Engineer: One tyrosine stands out on this target, the glutamyl-tRNA amidotransferase from the Terrabacteria group (possibly a single domain of it). It sits among charged helices where a 92-residue minibinder docks. Here are the two chains.
Target: MKERLQKDLISAMKEHNRKKADTIKSVKAAIQMEEINSKKELSEEEMLSIVTKQVKLRKDAVKDFEKAGRQDLIDSYNEEIDILNEYLPKPLTMEEINSIIDEAFNVVNPKAQSDMGKIMKEISPKLKNRADMGEVNKIIKEKLSQI
Starting binder: SRRRREREALARIRSLAEMAQTALERLRQGLEARDAEGVLREQIKVTGILPIAASLMRESGVADDPLVTRFNSLADQYEEVVQELRERAERQ

Modelled complex:
């Protein structure tokens, strides 16, 4: 991933694509900061988790700008999100997410909200870096309430 | 007209500066409170706002307006926060 980020940064600078260059610099800075904090080089999976968090933080900022009616900022952050998504595995469709959740419910056979952890343990490997876990949690909580 | 376009650019820059200042204030509060999640949340806002405002200033040519000085001060303040974040990480 680091090599790809560096190549894409150089390409974005040559193309005068400031938005893409700045977005890539943000990811590289976040990876560097985590390597300093953890005192080790990050694995590919750990770097994917950094990029996933970068997307989530921007989605949360978009929600705040929606409340403030700042469409220019919304459009800008959505462009950054699109750039970052190029470094992530293809996101699961809602149909795929619901299928994985339904399979987990069949396996775990939950009886109460207290079984949320068992459901999450079953689905987590299948959804890692491919789904919004906040939205997944909402779906699971709603399904558990219907039991 | 040029004067209308200049006023529109300044209004946009003023709005962005106000948002960046608020985010920077919250970022500093999170730093003092050792709220790592809050710091990241506000940092993402500042880093998204500053380049848009800088692009507007370049495109509009409003180099002599007090808003440009205010904005550059906010950018400098943000760089100071970045340095503090790095120093804290190195001290861990």
């Amino acid at each position: 991933m680091k090599e790809r980020l560096q190549k894409d940064l150089i390409s974005a600078m040559k193309e005068h694509n400031r938005k893409k260059a700045d977005t890539i610099k943000s990811v590289k800075a976040a990876i560097q900061m985590e390597e300093i904090n953890s005192k080790k080089e990050l694995s590919e999976e750990e770097m994917l988790s950094i990029v996933t968090k970068q997307v989530k933080l921007r989605k949360d900022a978009v929600k705040d700008f929606e409340k403030a009616g700042r469409q220019d900022l919304i459009d800008s952050y959505n462009e950054e999100i699109d750039i970052l998504n190029e470094y992530l595995p293809k996101p699961l469709t809602m149909e795929e997410i619901n299928s994985i959740i339904d399979e987990a419910f069949n396996v775990v056979n939950p009886k109460a909200q207290s079984d949320m952890g068992k459901i999450m343990k079953e689905i987590s490997p299948k959804l890692k870096n491919r789904a919004d876990m906040g939205e997944v949690n909402k779906i699971i909580k709603e399904k558990l309430s219907q039991i | 007209s040029r004067r209308r376009r200049e006023r529109e650019a300044l209004a946009r820059i003023r709005s962005l500066a106000e948002m960046a200042q608020t985010a920077l204030e919250r970022l500093r509060q999170g730093l003092e409170a050792r709220d790592a999640e809050g710091v990241l949340r506000e940092q993402i806002k500042v880093t998204g706002i500053l380049p848009i405002a800088a692009s507007l200033m370049r495109e509009s040519g409003v180099a002599d307006d007090p808003l440009v000085t205010r904005f550059n001060s906010l950018a400098d303040q943000y760089e100071e926060v970045v340095q503090e974040l790095r120093e804290r990480a190195e001290r861990q």
What does that tyrosine do?

Analyst: It is the target's Y77, and two neighboring residues on the binder's second helix, I44 and K45, each hydrogen-bond to it through their backbones. Around it the target offers greasy spots (L57, F65, L73 and, farther off, I36) and many charges: acidic D22, D64 and D72, basic R18, K19, K53 and R70. The binder lays three helices over this surface. On helix 1, S15 hydrogen-bonds to R70 while L16 and M19 pack against L73. On helix 2, E37 pairs with K53 and K45 with D64. Near the C-terminus, A89 packs on I36. All of this, structures and binding effects alike, comes from model predictions, and no experiment has tested any of it.

Engineer: Start with P51T, on helix 2. What does swapping proline for threonine do?

Analyst: Computed binding goes up, so P51T becomes the parent. The old proline only grazes the target's D22. The threonine touches K19 as well as D22, still lightly. A likely reason is polarity: a hydroxyl suits a charged patch better than proline's nonpolar ring does.

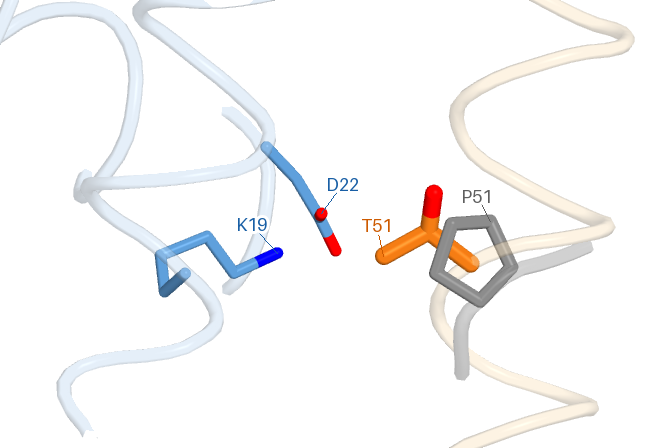
P51T on the binder, with the old proline in gray, the new threonine in orange and the target's K19 and D22 in blue. Each close-up shows one of several predicted models, with close polar atoms joined by dashes; some don't hold up in repeat predictions, and the text doesn't count them.

Engineer: Next is a double mutant, L16I/Q92G. One substitution is on helix 1, the other in the C-terminal loop.

Analyst: Predicted affinity decreases sharply, and the parent stays. In the parent, L16 packs on the target's L73; isoleucine at that position leaves L73 and only brushes D72. Q92 holds K39 with a backbone hydrogen bond, and glycine reduces that to a light touch. The binder's G48 gains a backbone bond to Y77, which evidently doesn't compensate in the model. Losing the greasy contact with L73 probably hurts, but the two changes come together, so neither can be blamed alone.

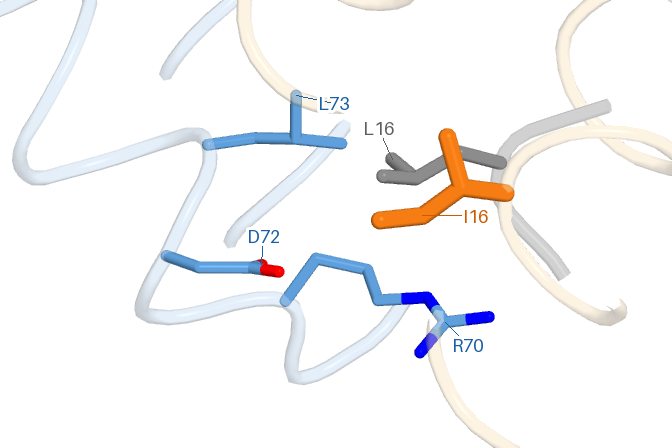
L16I on the binder, shown with the target's R70, D72 and L73.

Engineer: K45P/E90N puts a proline in helix 2 and an asparagine in helix 3. How does it fare?

Analyst: It is computed to be strongly unfavorable, so the parent is unchanged. K45 has a lot to lose: its side chain packs on D64 and forms a salt bridge with it, and its backbone bonds to Y77. E90 merely grazes I36 and K39. The model can't place either new residue with confidence, so no replacement contacts can be read. Proline carries no charge to pair with D64 and tends to disrupt helices, which probably matters here, although the asparagine's share is unknown.

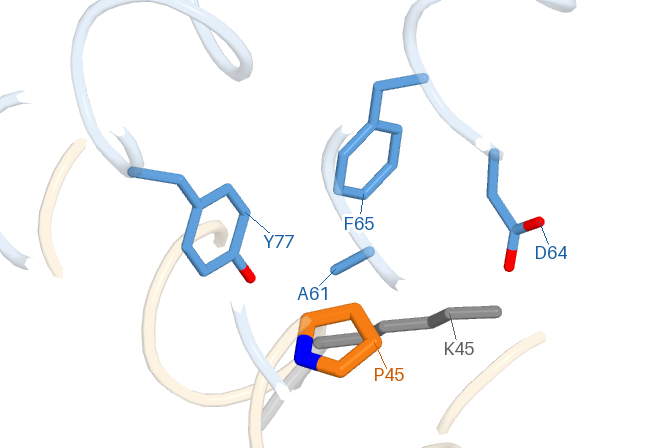
K45P, laid onto the earlier design's pose, beside the target's A61, D64, F65 and Y77.

Engineer: What about R12Q, which takes a positive charge off helix 1?

Analyst: Predicted affinity hardly moves, and the parent is kept. R12 touches the acidic D72 only lightly in this parent, and the glutamine lightly touches R70 instead. Elsewhere, L16 gains packing on R70, while the binder's R86 loses its packing on I36. With so weak a contact at the start, there is probably little charge attraction to lose.

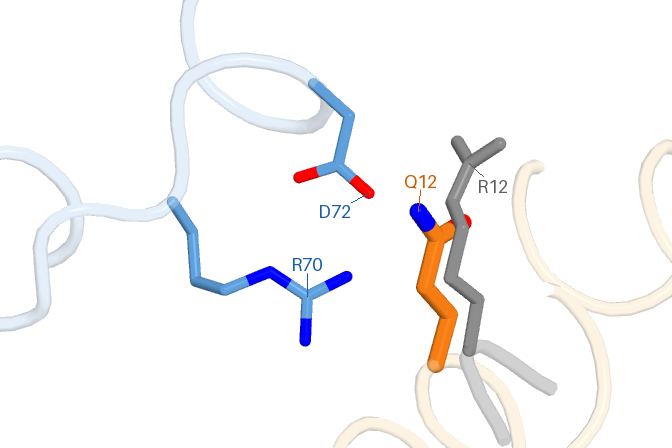
R12Q on helix 1 of the binder, with the target's R70 and D72.

Engineer: Then R41M, on helix 2. It trades a charged side chain for a greasy one.

Analyst: A large predicted loss, so the parent stands. This one is instructive because the contacts point the other way. R41 barely reaches L57, whereas the methionine packs on L57, D60 and A61, and L16 also picks up packing on R70. More contact comes with much weaker computed binding. The listed contacts don't explain that, and it is safer to leave the cause open.

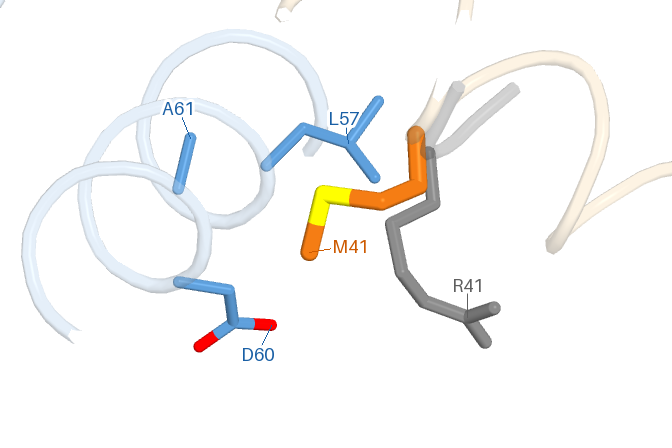
R41M on helix 2 of the binder, near the target's L57, D60 and A61.

Engineer: I49V/Q92R trims a helix 2 side chain and adds a positive charge at the C-terminus. What happens?

Analyst: Computed binding goes down by a wide margin, and the parent remains. I49 packs on L73, while the smaller valine only skims L73 and Y77. At position 92 the backbone bond to K39 survives the change to arginine. The shorter side chain may simply fill the space against L73 less well. Still, an added positive charge near a lysine could also cost something, and this mutant can't separate the two.

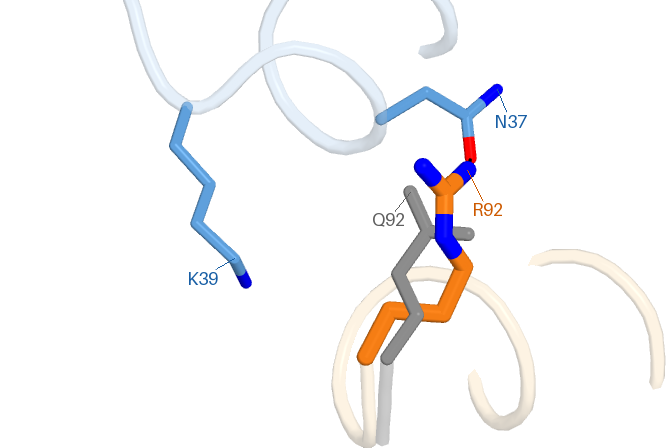
Q92R at the binder's C-terminus, with the target's N37 and K39.

Engineer: Now S15Q/R86K, a longer polar residue on helix 1 and a lysine for an arginine on helix 3.

Analyst: The pair is computed to be unfavorable, so the parent holds its place. Q15 keeps the serine's hydrogen bond to R70 and adds packing on it, and L16 packs there too. R86 packs on I36, but K86 shifts to M33. K45 loses its backbone bond to Y77, which may account for part of the drop. Which substitution is responsible remains unresolved.

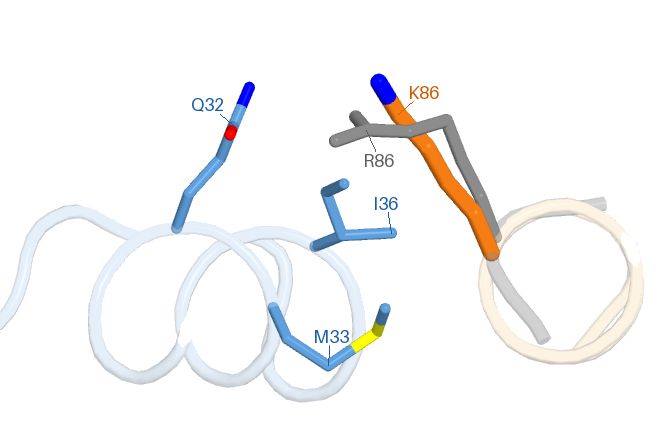
R86K on helix 3 of the binder, with the target's Q32, M33 and I36.

Engineer: Back to position 45 with K45R/A54G, both on helix 2.

Analyst: Predicted affinity increases, and this double mutant becomes the new parent. R45 keeps the salt bridge with D64 and the backbone bond to Y77, and its packing moves from D64 to A61. Position 54 has no steady contact with the target either before or after. Some packing disappears elsewhere: M19 comes off R70 and I49 off L73. Arginine keeps the positive charge that D64 calls for and is the larger side chain, which may help, but the glycine could contribute as well.

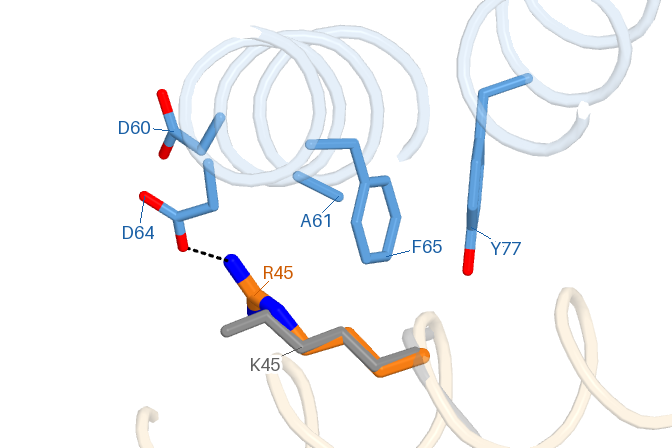
K45R on helix 2 of the binder, surrounded by the target's D60, A61, D64, F65 and Y77.

Engineer: L16M/I44L exchanges greasy residues for other greasy residues, on helices 1 and 2. Does the swap matter?

Analyst: Very much, according to the model: predicted affinity decreases sharply, and the parent is retained. L16 packs on L73. I44 packs on L57, R58 and Y77 and gives Y77 a backbone bond. In the mutant neither residue can be placed confidently, so its contacts say little. Since greasiness is preserved, side-chain shape is the likelier issue, though it could be at either position or both.

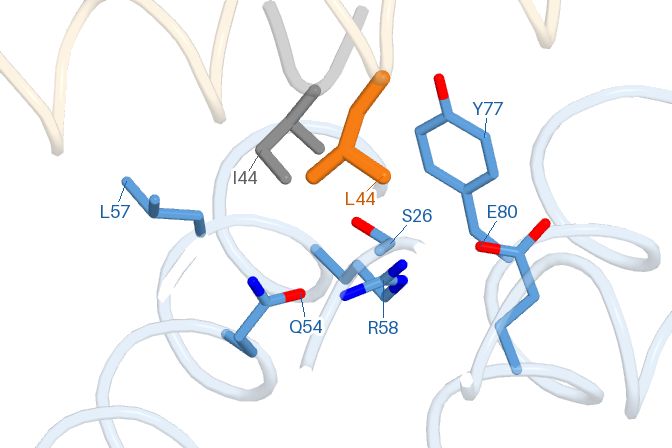
I44L on helix 2 of the binder, with the target's S26, Q54, L57, R58, Y77 and E80.

Engineer: And L40M, a single greasy swap one turn earlier on helix 2?

Analyst: Computed binding stays about level, so the parent doesn't change. L40 packs on K53 and L57; the methionine keeps L57 and lets go of K53. Both side chains are greasy and similar in size, which probably explains why the model is indifferent.

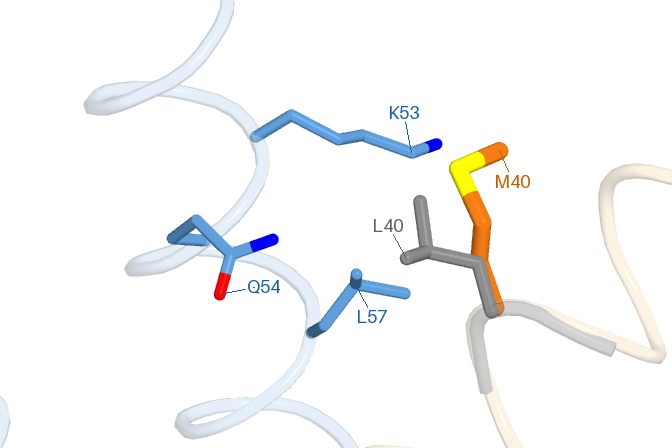
L40M on helix 2 of the binder, with the target's K53, Q54 and L57.

Engineer: R86E reverses the charge on helix 3. What does that do?

Analyst: It brings a large predicted loss, and the parent stays in place. The arginine packs on I36, while the glutamate packs on M33, and M19 regains packing on R70. The move to M33 is not a convincing cause, since K86 makes the same move in a mutant with a smaller loss. The reversed charge is the more plausible culprit, but no listed contact shows how it does harm.

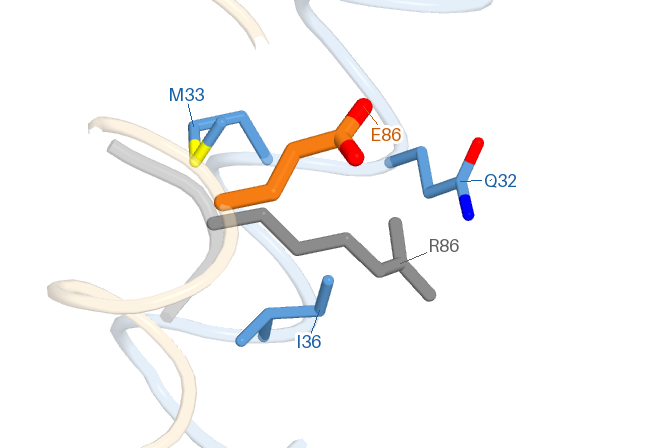
R86E on helix 3 of the binder, with the target's Q32, M33 and I36.

Engineer: E90V also removes a negative charge from helix 3, this time leaving a small greasy residue.

Analyst: There is no real change in predicted affinity, and the parent carries on. Glutamate and valine both touch I36 only lightly. With so little contact either way, the side chain here probably has little influence.

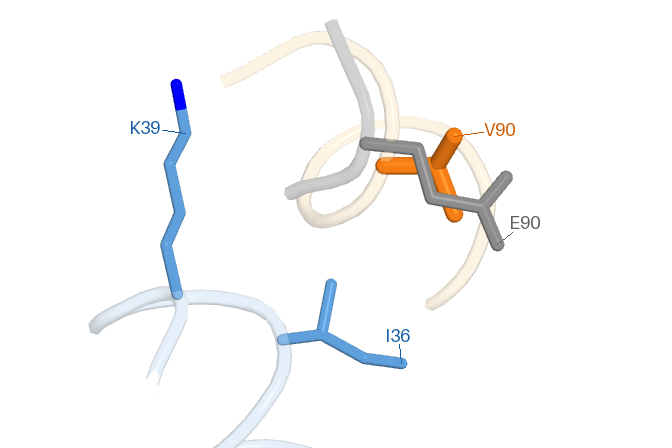
E90V on helix 3 of the binder, with the target's I36 and K39.

Engineer: I52H/R58D changes two helix 2 positions, giving a histidine and an aspartate.

Analyst: The mutant is computed to be favorable, and it becomes the parent. I52 packs on L73 and S76; H52 keeps both, packs on D72 and hydrogen-bonds to it. R58 lies against the target's R18, positive beside positive, and D58 turns that clash into a salt bridge. T51, carried over from before, now packs on K19 and D22 and hydrogen-bonds to D22. Better-matched charge and polarity fit the gain, but the two substitutions share the credit.

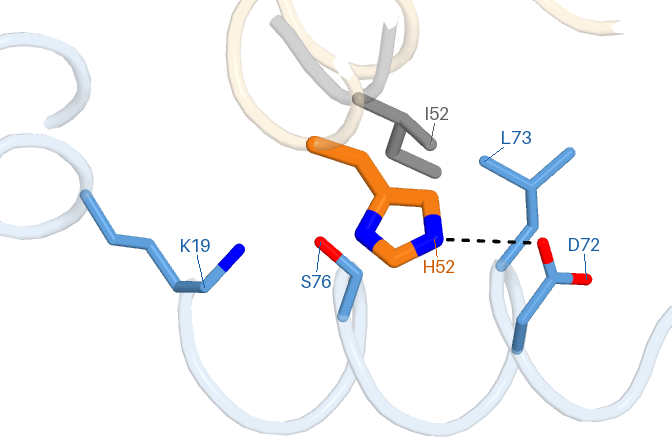
I52H on helix 2 of the binder, with the target's K19, D72, L73 and S76.

Engineer: R34G/S55D alters a loop residue and adds another acid to helix 2. Does the extra charge pay?

Analyst: Not visibly: computed binding is about the same, and the parent is kept. R34 has no steady contact with the target, and neither does its glycine replacement. S55 grazes R18 and K19, whereas D55 forms salt bridges with both and packs on R18. Perhaps the new acid adds little because D58 already pairs with R18, although a hidden cost from the loop change can't be excluded.

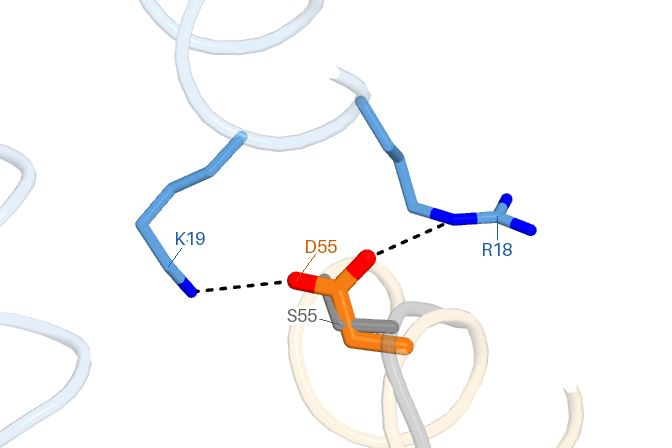
S55D on helix 2 of the binder, with the target's R18 and K19.

Engineer: M19I/R86F puts a branched residue on helix 1 and an aromatic one on helix 3.

Analyst: Predicted affinity is essentially flat, so the parent remains. M19 packs on F65 and L73, but I19 only grazes R70 and L73. F86 spreads over A29, Q32, M33 and I36, where the arginine packs on I36 alone, and E90 joins in on I36. Meanwhile G54 loses a backbone bond to R18. The aromatic ring's added contact may offset what is lost elsewhere.

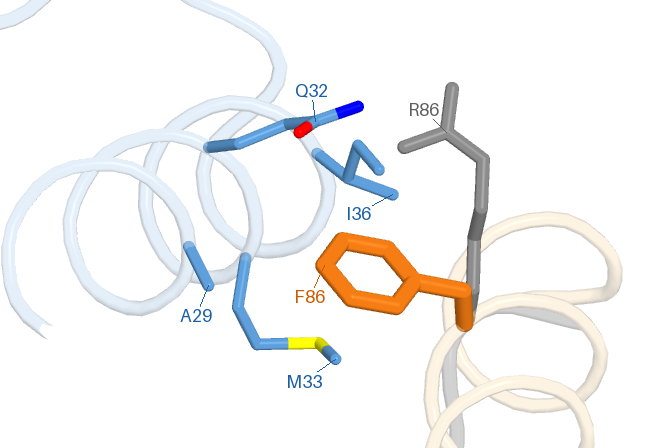
R86F on helix 3 of the binder, with the target's A29, Q32, M33 and I36.

Engineer: M19I/A36R keeps that isoleucine but pairs it with an arginine at the start of helix 2.

Analyst: Again the model sees no meaningful difference, and the parent is unchanged. I19 loses the same packing as before. A36 has no steady contact with the target, while R36 forms a salt bridge with the target's E34. That opposite-charge pair may balance the weaker packing, but the mutant can't show it.

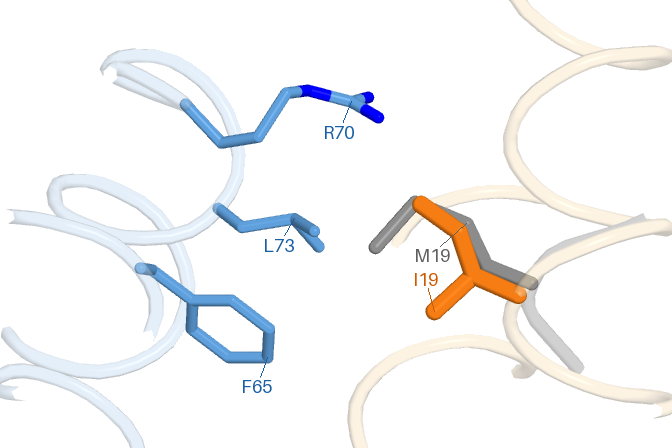
M19I on helix 1 of the binder, with the target's F65, R70 and L73.

Engineer: So which design is the overall best, and how far is it from the start?

Analyst: It is the I52H/R58D mutant, which also carries P51T and K45R/A54G. Its computed binding is far better than the starting design's, and its interface is predicted with confidence.
Final binder: SRRRREREALARIRSLAEMAQTALERLRQGLEARDAEGVLREQIRVTGILTHAGSLMDESGVADDPLVTRFNSLADQYEEVVQELRERAERQ

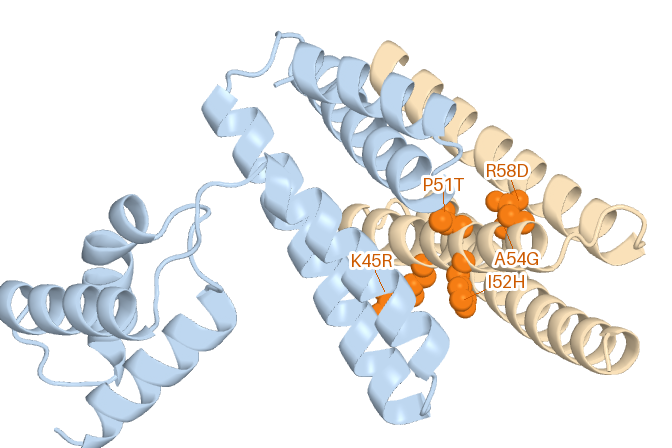
The whole final complex, with the target in pale blue, the binder in pale orange and the side chains that differ from the start as orange spheres.

Engineer: What does this target want from a binder?

Analyst: The predictions favor a helix 2 that matches the target's charges one by one. Position 45 wants a long basic side chain for D64, with its backbone free to bond to Y77; proline there looks risky. Threonine suits position 51, beside K19 and D22. Histidine at 52 and aspartate at 58 are favored as a pair, facing D72 and R18, and a positive residue at 58 sits badly against R18.

Greasy contacts need the right shape as well. Leucine at 16 and isoleucine at 44 and 49 look worth keeping, though every mutant that changes them also changes something else. Positions 19 and 40 seem more forgiving: methionine works as well as leucine at 40, and isoleucine at 19 appears only in pairs that come out level.

R41 is best left alone, even though its contacts don't reveal why. At 86, avoid glutamate; phenylalanine is tolerated alongside M19I. Positions 12 and 90 accept the single changes R12Q and E90V at no predicted cost. Above all, extra contacts are no guarantee: R41M gains packing and loses badly, and S55D gains salt bridges within a mutant that comes out level.